# Nanobody mutations against a plant gamma-glutamylcyclotransferase

The target was glutathione-specific gamma-glutamylcyclotransferase from Mesangiospermae.

Target sequence: MVFWVFGYGSLVWNPGFEYDEKVVGFIKDYRRVFYLACFDHRGTPEYPARTCTLEHKKGAICWGAAFCVRGDPKKEKMVMQYLERRECEYDKKTLVNFYKKGDSLKPAFKGVVVFTSTNDKKNKYYLGPAPLEDMARQIATACGPCGNNRDYIFLLEKAMYDIGHEDDMVIELANEVRKVLSVSGNVHPNDKKLFGRLKALLNILH

Starting nanobody, numbered sequentially along the chain: DVQLQASGGGSVQAGGSLRLSCVASQNISRFYVLGWYRQVPGSQRERVALIVNQNIFYAGSVEGRFTISRDNAKNSIYLQMNNLKPEDSAVYYCRALSGIEYWGQGTQVTVSS

Predicted structure:
């Protein structure tokens, strides 16, 4: 039995489980959006992080990577349990077709698992859309026990570049975050303290 | 530029109730965090209650006694405070976050035993 999961966010650069193959490709009828809250990893309830999920959109494509796990049912179950804990902010699992470059009509794999977070009134992790500038300010400043939000967007930008399928929204958002960080030198003294720490962390990544 | 105007503070005996109001100068539906904080002189400002989109978070010390709510039509955020205790005495500040953080001027709550 072969188990496939589609990564479009942090799974692309950090799957966190042992896998047998990683295949670059895309899924149909979904687009990457930054509508998901994080309260306990890269943010807090006071300064929630903003991370990506998928939104159903007929005709859209979303590039990423499929990861497979081959082996006995025990190994597959352990990986699925890990993913369910890691993706607890995602309220839905669906099965999708996965396509490789060069054949957008015939699926390379069927039944690929994808985790999404939907616009459901019961979904406490769904933030929804916001103006680009507001999202960028949120991402530039949010920080939690497991790191800061801005690293998430910069790592995603690099991951999409590395697989050869850059995402225009990711680039646009990352650039807006960089604009926010570069302007921070002219802010109120309390804001300077916060942005000073963010600038130091950004410089470490270089 | 967003302005937040806090009101409704005052003096009350222990066990009493107060309702705080905060009126925003802009449509509050744009803010993804709305909340109330409080500060006692010499201490850091602490979270009391937040609305984060569709979620409500309370500090453990006020859960069950305080209720945060919003009225988008009036651009207002409320804090209903019941069964007040002397340790609830503080300046209460409303907060709104949309990328930039905005604070109200504060309203004093004093609870006497």
């Amino acid at each position: 039995m072969v188990f496939w999961v589609f990564g479009y966010g942090s799974l692309v650069w950090n799957p966190g489980f042992e896998y047998d193959e990683k295949v670059v490709g895309f899924i149909k009828d979904y687009r990457r959006v930054f509508y998901l809250a994080c309260f306990d990893h890269r943010g807090t309830p006071e300064y929630p992080a903003r991370t990506c999920t998928l939104e159903h959109k007929k005709g859209a494509i979303c590039w990423g990577a499929a990861f497979c796990v081959r082996g006995d049912p025990k190994k597959e179950k352990m990986v699925m349990q890990y993913l369910e804990r890691r993706e607890c902010e995602y309220d839905k699992k669906t099965l999708v077709n996965f396509y490789k470059k060069g054949d957008s009509l015939k699926p390379a794999f069927k039944g690929v698992v994808v985790f999404t977070s939907t616009n459901d009134k019961k979904n406490k992790y769904y933030l929804g859309p916001a103006p680009l500038e507001d999202m960028a300010r949120q991402i530039a400043t949010a920080c939690g026990p497991c790191g800061n939000n801005r690293d998430y967007i910069f790592l995603l930008e690099k991951a999409m570049y590395d697989i050869g399928h850059e995402d225009d929204m990711v680039i646009e958002l990352a650039n807006e975050v960089r604009k926010v960080l570069s302007v921070s030198g002219n802010v109120h003294p309390n804001d300077k303290k916060l942005f000073g720490r963010l600038k130091a962390l950004l410089n470490i990544l270089h | 530029d967003v302005q937040l105007q806090a009101s409704g503070g005052g003096s009350v005996q222990a066990g009493g109730s107060l309702r705080l109001s905060c009126v925003a100068s802009q449509n509050i539906s744009r803010f993804y965090v709305l909340g109330w904080y409080r500060q006692v002189p010499g201490s850091q400002r602490e979270r009391v209650a937040l609305i984060v989109n569709q979620n409500i978070f309370y500090a453990g010390s006020v859960e069950g006694r305080f209720t945060i709510s919003r009225d988008n039509a009036k651009n207002s955020i409320y804090l209903q405070m019941n069964n007040l205790k002397p340790e609830d005495s503080a300046v209460y500040y409303c907060r709104a976050l949309s990328g930039i953080e905005y604070w109200g001027q504060g309203t004093q709550v004093t609870v006497s035993s």

All structures and binding outcomes here come from computed predictions, not from measurements.

## CDR2 and the target's Phe39 and Lys124

Trial 1 introduced V33I+N55D+F57Y, and predicted affinity fell sharply. In the starting binder, Val33 of CDR1 rested on target Pro48. In CDR2, Asn55 hydrogen-bonded to the backbone of target Lys124, and Phe57 lay against target Phe39 and Pro45. The variant could not be placed reliably, so the effects of added bulk, charge and a hydroxyl could not be separated.

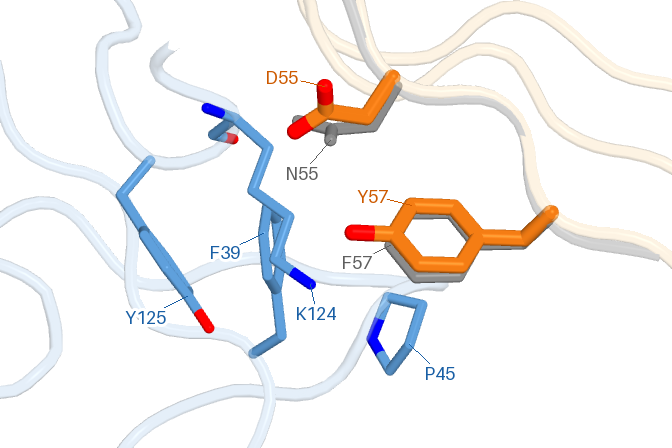
F57Y and N55D laid onto the earlier pose near target Phe39, Pro45, Lys124 and Tyr125, with old side chains gray, new ones orange and target residues blue. Dashes in these pictures mark polar contacts in a single prediction; a bond that most other predictions lack is treated as absent in the text.

Trial 2 made N55R alone, and predicted affinity fell. The binder's longer arginine reached target Phe39 and hydrogen-bonded to Tyr125, but the bond to the backbone of target Lys124 was gone, and two positive charges now sat close together. In this setting, the new contacts apparently did not repay those costs.

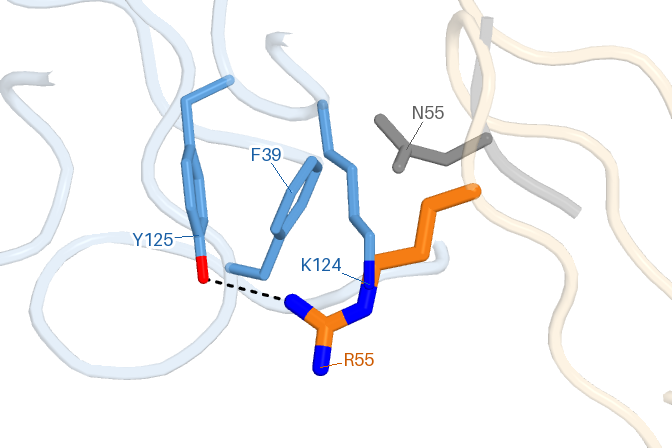
N55R with target Phe39, Lys124 and Tyr125.

With V52A+E101D in trial 3, predicted affinity rose. In CDR2, the smaller Ala52 still touched target Phe39 but exchanged Pro48 for Pro45. In CDR3, Asp101 kept the glutamate's hydrogen bond to target Tyr47 while giving up its packing there. Binder Asn53 gained a bond to the backbone of target Lys124, and binder Gln54 left target Lys121. Shorter side chains may have let the loops settle differently, though neither mutation was tested alone. Both were carried forward.

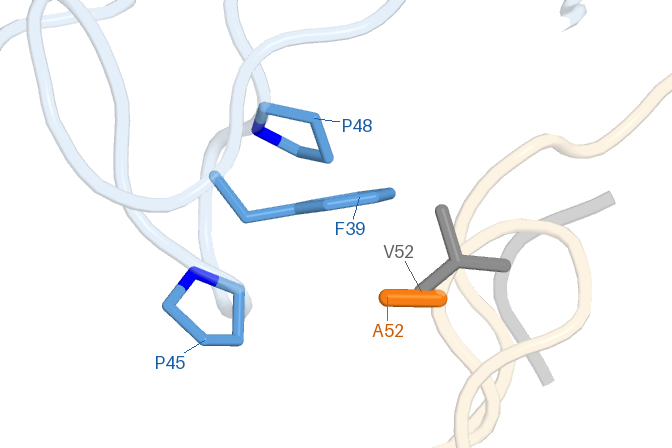
V52A with target Phe39, Pro45 and Pro48.

## CDR1, CDR3 and the target's Tyr47 and Pro48

Trial 4 applied L97K to the best design so far, and predicted affinity fell steeply. Leu97 in CDR3 had given target Tyr47 a nonpolar partner. The lysine variant had no dependable binding geometry, so it was unclear why this particular design responded so strongly to a flexible, charged replacement.

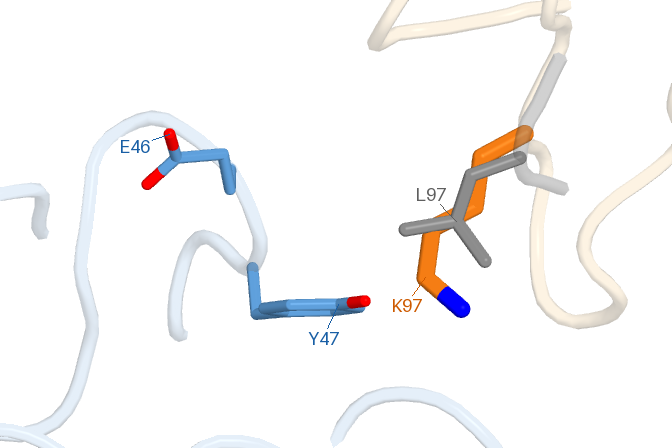
L97K with target Glu46 and Tyr47.

Predicted affinity also fell in trial 5, with R30P+D101N. Arg30 in CDR1 had formed a salt bridge with target Asp134, whereas proline made no lasting contact. Binder Asn101 preserved the hydrogen bond to target Tyr47 and also touched Asn203. The lost bridge was a plausible cause, but proline's backbone restriction or the missing charge at position 101 could have mattered too.

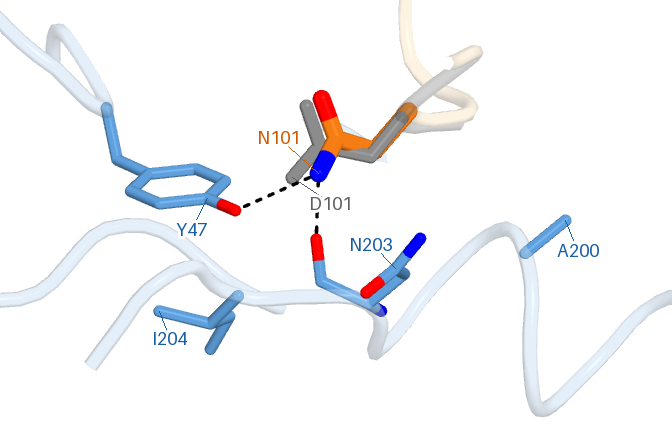
D101N, with the old binder laid onto the new pose, near target Tyr47, Ala200, Asn203 and Ile204.

Trial 6 combined Y32S+N53L and brought a large fall in predicted affinity. The ring of Tyr32 in CDR1 had lain against target Pro48, Leu127 and Gln138, a spread that serine is too small to cover. Binder Asn53 had bonded to the backbone of target Lys124 and Tyr126, which a leucine side chain cannot do. The variant's placement was uncertain, and either change could have been responsible.

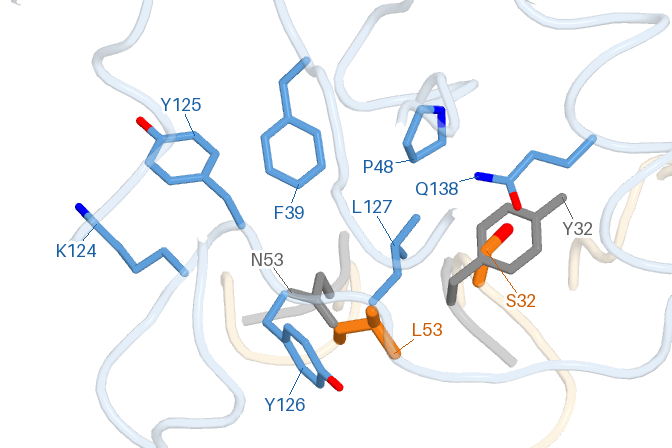
N53L and Y32S with target Phe39, Pro48, Lys124, Tyr125, Tyr126, Leu127 and Gln138.

In trial 7, F57L+G99L, predicted affinity again fell far below that of the best design so far. Binder Phe57 had covered target Pro45, while Gly99 in CDR3 only grazed the target helix bearing Asp134, Arg137 and Gln138. No trustworthy complex emerged. Position 57 may have needed its flat ring, or position 99 the small size and backbone freedom of glycine.

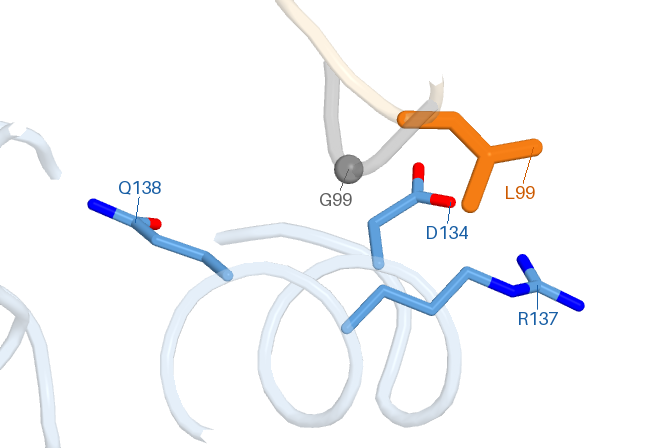
G99L with target Asp134, Arg137 and Gln138.

Trial 8 tested D101S by itself, and predicted affinity fell sharply. Binder Asp101 had hydrogen-bonded to target Tyr47. Serine can also form hydrogen bonds, but it is shorter and uncharged. The result suggested that the carboxylate's reach or charge mattered, although the variant's structure was too uncertain to show how.

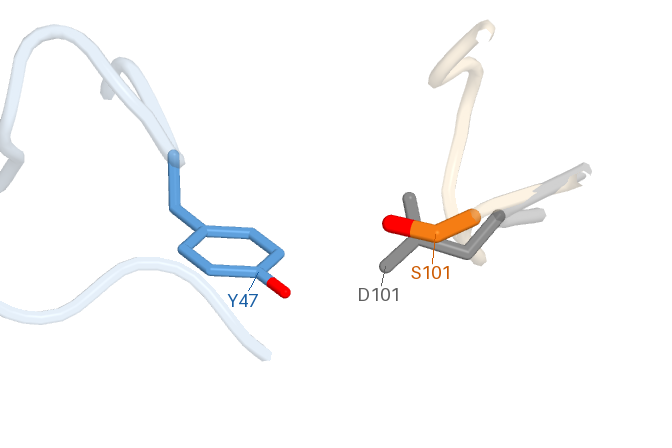
D101S with target Tyr47.

R95V+S98Y followed in trial 9, with a steep fall in predicted affinity. In CDR3, Arg95 had bonded to the backbone of target Glu46 and leaned on Tyr47, while Ser98 only brushed target Asp134. Valine cannot supply that side-chain bond, and tyrosine needs much more room than serine. With no reliable arrangement for the variant, both remained possible causes.

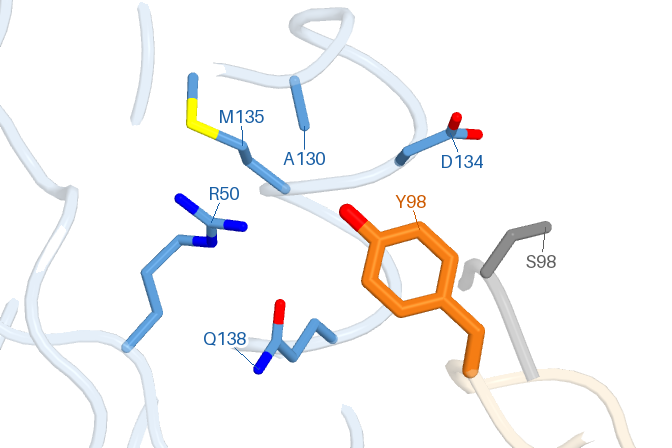
S98Y with target Arg50, Ala130, Asp134, Met135 and Gln138.

Trial 10 made the single mutation Y32K, and predicted affinity fell by a wide margin. The binder lost the ring that had met target Pro48, Leu127 and Gln138, and it no longer settled convincingly on the target. A narrow, charged chain was probably a poor substitute for a broad aromatic face on this largely nonpolar patch.

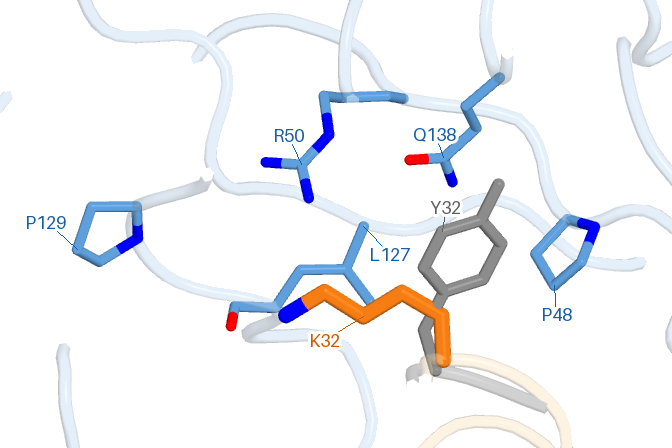
Y32K laid onto the earlier pose near target Pro48, Arg50, Leu127, Pro129 and Gln138.

## The CDR2 turn and the flanks of CDR3

Trial 11 brought together N53A+N55R+L97K, and predicted affinity rose. Binder Ala53 stayed against target Leu127 but lost the asparagine's bonds to the target backbone. Binder Arg55 likewise gave up a backbone bond and lay against target Phe39 and Lys124, still close to the lysine's like charge. Binder Lys97 rested on target Tyr47, as leucine had. Meanwhile, binder Gln54 gained contact with target Lys121 and Asn123 and a backbone-to-backbone hydrogen bond with Lys124. Binder Arg95 lost its packing on target Tyr47, and binder Asp101 lost its bond to that residue.

N55R and L97K had each lowered predicted affinity alone, so their effects evidently depended on the surrounding sequence. One reading was that the small Ala53 let CDR2 reseat, but N53A was not isolated. All three mutations were carried forward.

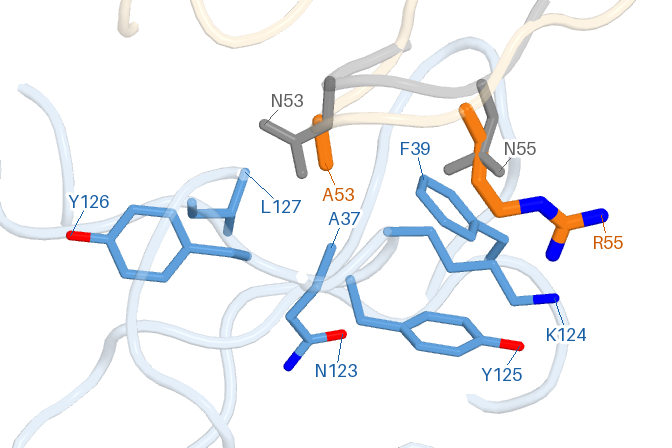
N53A and N55R with target Ala37, Phe39, Asn123, Lys124, Tyr125, Tyr126 and Leu127.

Trial 12 repeated D101S in this new background, and predicted affinity fell sharply. Binder Asp101 had by now been making only glancing contact with target Tyr47, and the serine was just as marginally near target Asp191. These contacts did not explain so large a loss. The aspartate may have helped shape CDR3 or acted through its charge.

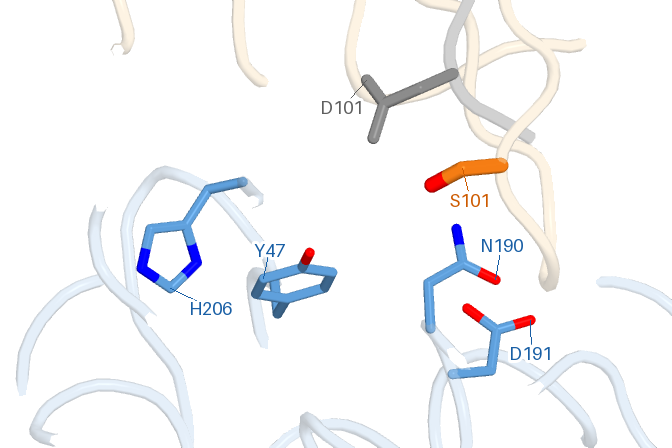
D101S with target Tyr47, Asn190, Asp191 and His206.

A large fall in predicted affinity followed R95F in trial 13. Binder Arg95 had donated a hydrogen bond to the backbone of target Glu46, while phenylalanine found no consistent partner, even with target Tyr47 nearby. This single mutation suggested that the position needed a long, polar donor more than it needed bulk.

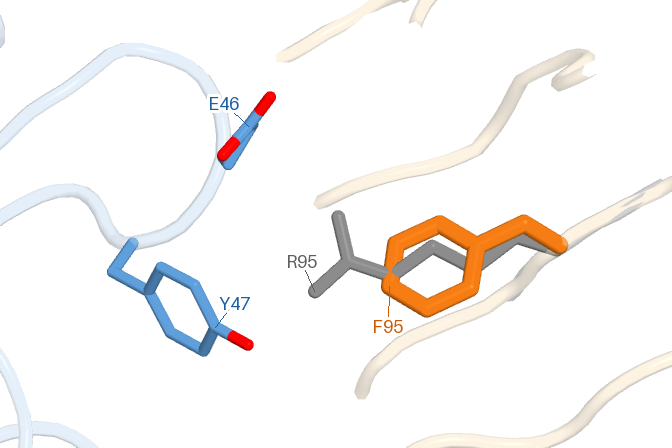
R95F with target Glu46 and Tyr47.

## Around the target's Asp134 to Gln138 helix

In trial 14, F57S+R95Y+G99R made predicted affinity fall steeply. The binder lost the Phe57 ring that covered target Phe39 and Pro45, along with the Arg95 side chain that bonded to target Glu46. Arginine also replaced a glycine that had skimmed target Asp134 and Arg137. The variant's position was unresolved, but given trial 13, losing Arg95 may have been enough.

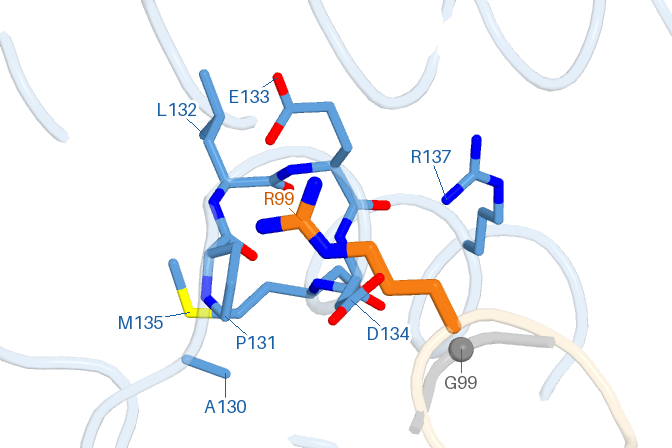
G99R laid onto the earlier pose near target Ala130, Pro131, Leu132, Glu133, Asp134, Met135 and Arg137.

Trial 15 paired Y32L+R55Y, and predicted affinity fell heavily. Tyrosine at binder position 55 removed the like charge beside target Lys124, but it also replaced the flexible chain that lay along that residue and Phe39. Leucine at binder position 32 stayed nonpolar but offered less surface for target Pro48, Leu127 and Gln138. No credible complex was obtained, which fitted a need for the Tyr32 ring without ruling out harm from R55Y.

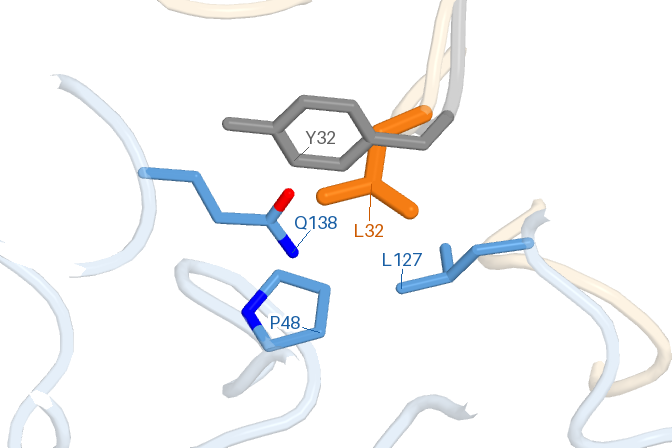
Y32L laid onto the earlier pose near target Pro48, Leu127 and Gln138.

For R30I+F57Y+I100Y in trial 16, predicted affinity fell. Binder Ile30 lost the salt bridge to target Asp134 and made no stable contact in its place. Binder Tyr57 kept target Pro45, which binder Ala52 now also touched, but lost Phe39. In CDR3, Ile100 had met only target Arg137, whereas Tyr100 also reached His188 and Asp191. The combination thus gained contacts in one region and lost them in others, and the losses appeared to dominate.

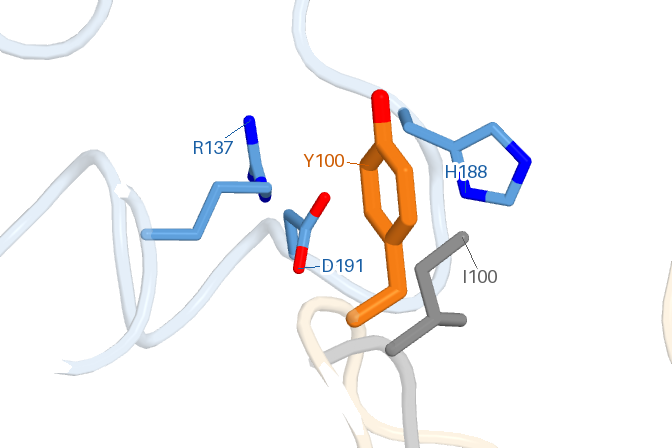
I100Y with target Arg137, His188 and Asp191.

Trial 17 introduced Y32Q+A52R+I100D, and the fall in predicted affinity was large. The binder again lacked its Tyr32 ring, and a long, charged arginine replaced the small Ala52 beside target Phe39. Aspartate at binder position 100 could in principle pair with target Arg137, which isoleucine had touched, but the modelled complex was too uncertain to show this or to single out a cause.

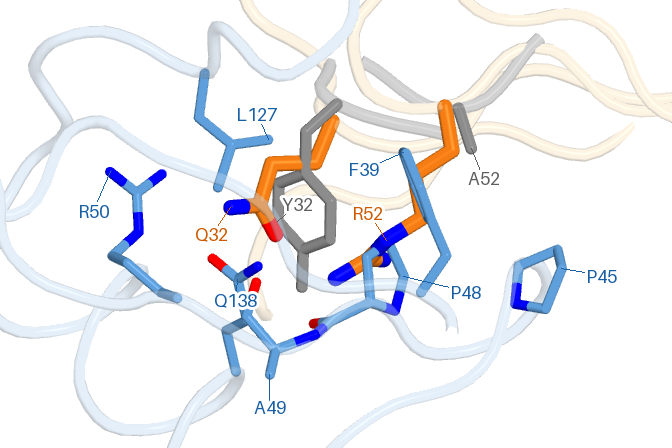
A52R and Y32Q laid onto the earlier pose near target Phe39, Pro45, Pro48, Ala49, Arg50, Leu127 and Gln138.

Trial 18 tested I100Y alone, and predicted affinity rose. Binder Tyr100 kept the isoleucine's contact with target Arg137, added a hydrogen bond to it and reached target His188. Tyrosine probably suited this spot because it offers both a flat face and a polar tip. The result also suggested that the fall in trial 16 came from R30I, F57Y or both. I100Y was kept.

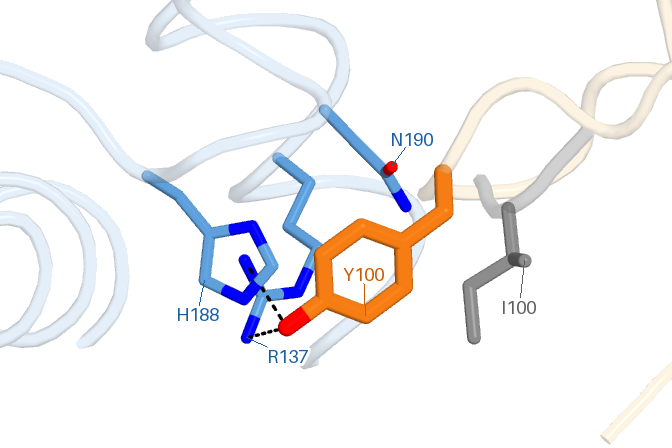
I100Y with target Arg137, His188 and Asn190.

## What this target wants from a binder

The best design overall came from trial 18 and carried V52A+N53A+N55R+L97K+I100Y+E101D. Its predicted affinity was far above that of the starting nanobody, and its interface was modelled with confidence.

Final sequence: DVQLQASGGGSVQAGGSLRLSCVASQNISRFYVLGWYRQVPGSQRERVALIAAQRIFYAGSVEGRFTISRDNAKNSIYLQMNNLKPEDSAVYYCRAKSGYDYWGQGTQVTVSS

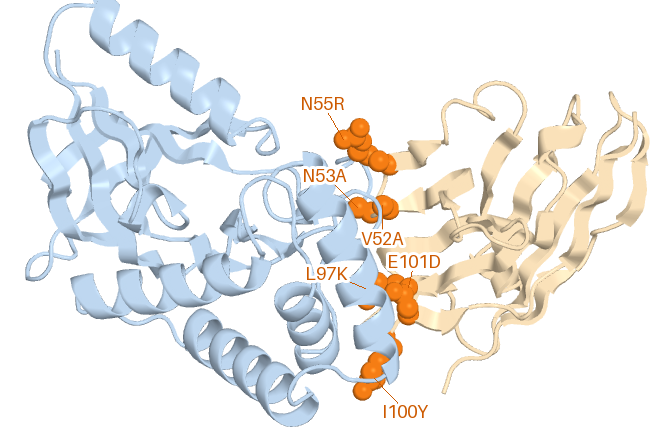
The whole final complex, with the target pale blue, the binder pale orange and the side chains that differ from the start as orange spheres.

The predictions favored aromatic side chains at binder position 32, against target Pro48, Leu127 and Gln138, and at position 100, against target Arg137 and His188. Single mutations supported tyrosine at both. Binder Phe57 over target Phe39 and Pro45 also looked worth keeping, although it was only replaced in combinations. Binder Val33 and Leu50 completed the nonpolar cover over the target's Pro45 to Pro48 loop.

Among charged residues, the predictions most clearly favored binder Arg95, bonded to the backbone of target Glu46, and binder Asp101, which formed a salt bridge with target Arg197 in the final model. Binder Arg30 paired with target Asp134, and both combinations that removed it lowered predicted affinity. Framework Arg47 of the binder paired with target Glu46 but was never varied.

In CDR2, the favored arrangement had small alanines at positions 52 and 53, with Gln54 bonding to the backbone of target Lys124 and Tyr126. Binder Arg55 and Lys97 were favored only when introduced together with Ala53. The predictions argued against removing the Tyr32 ring, the Arg95 donor or the Asp101 carboxylate and, more tentatively, against bulky side chains at binder positions 52, 98 and 99.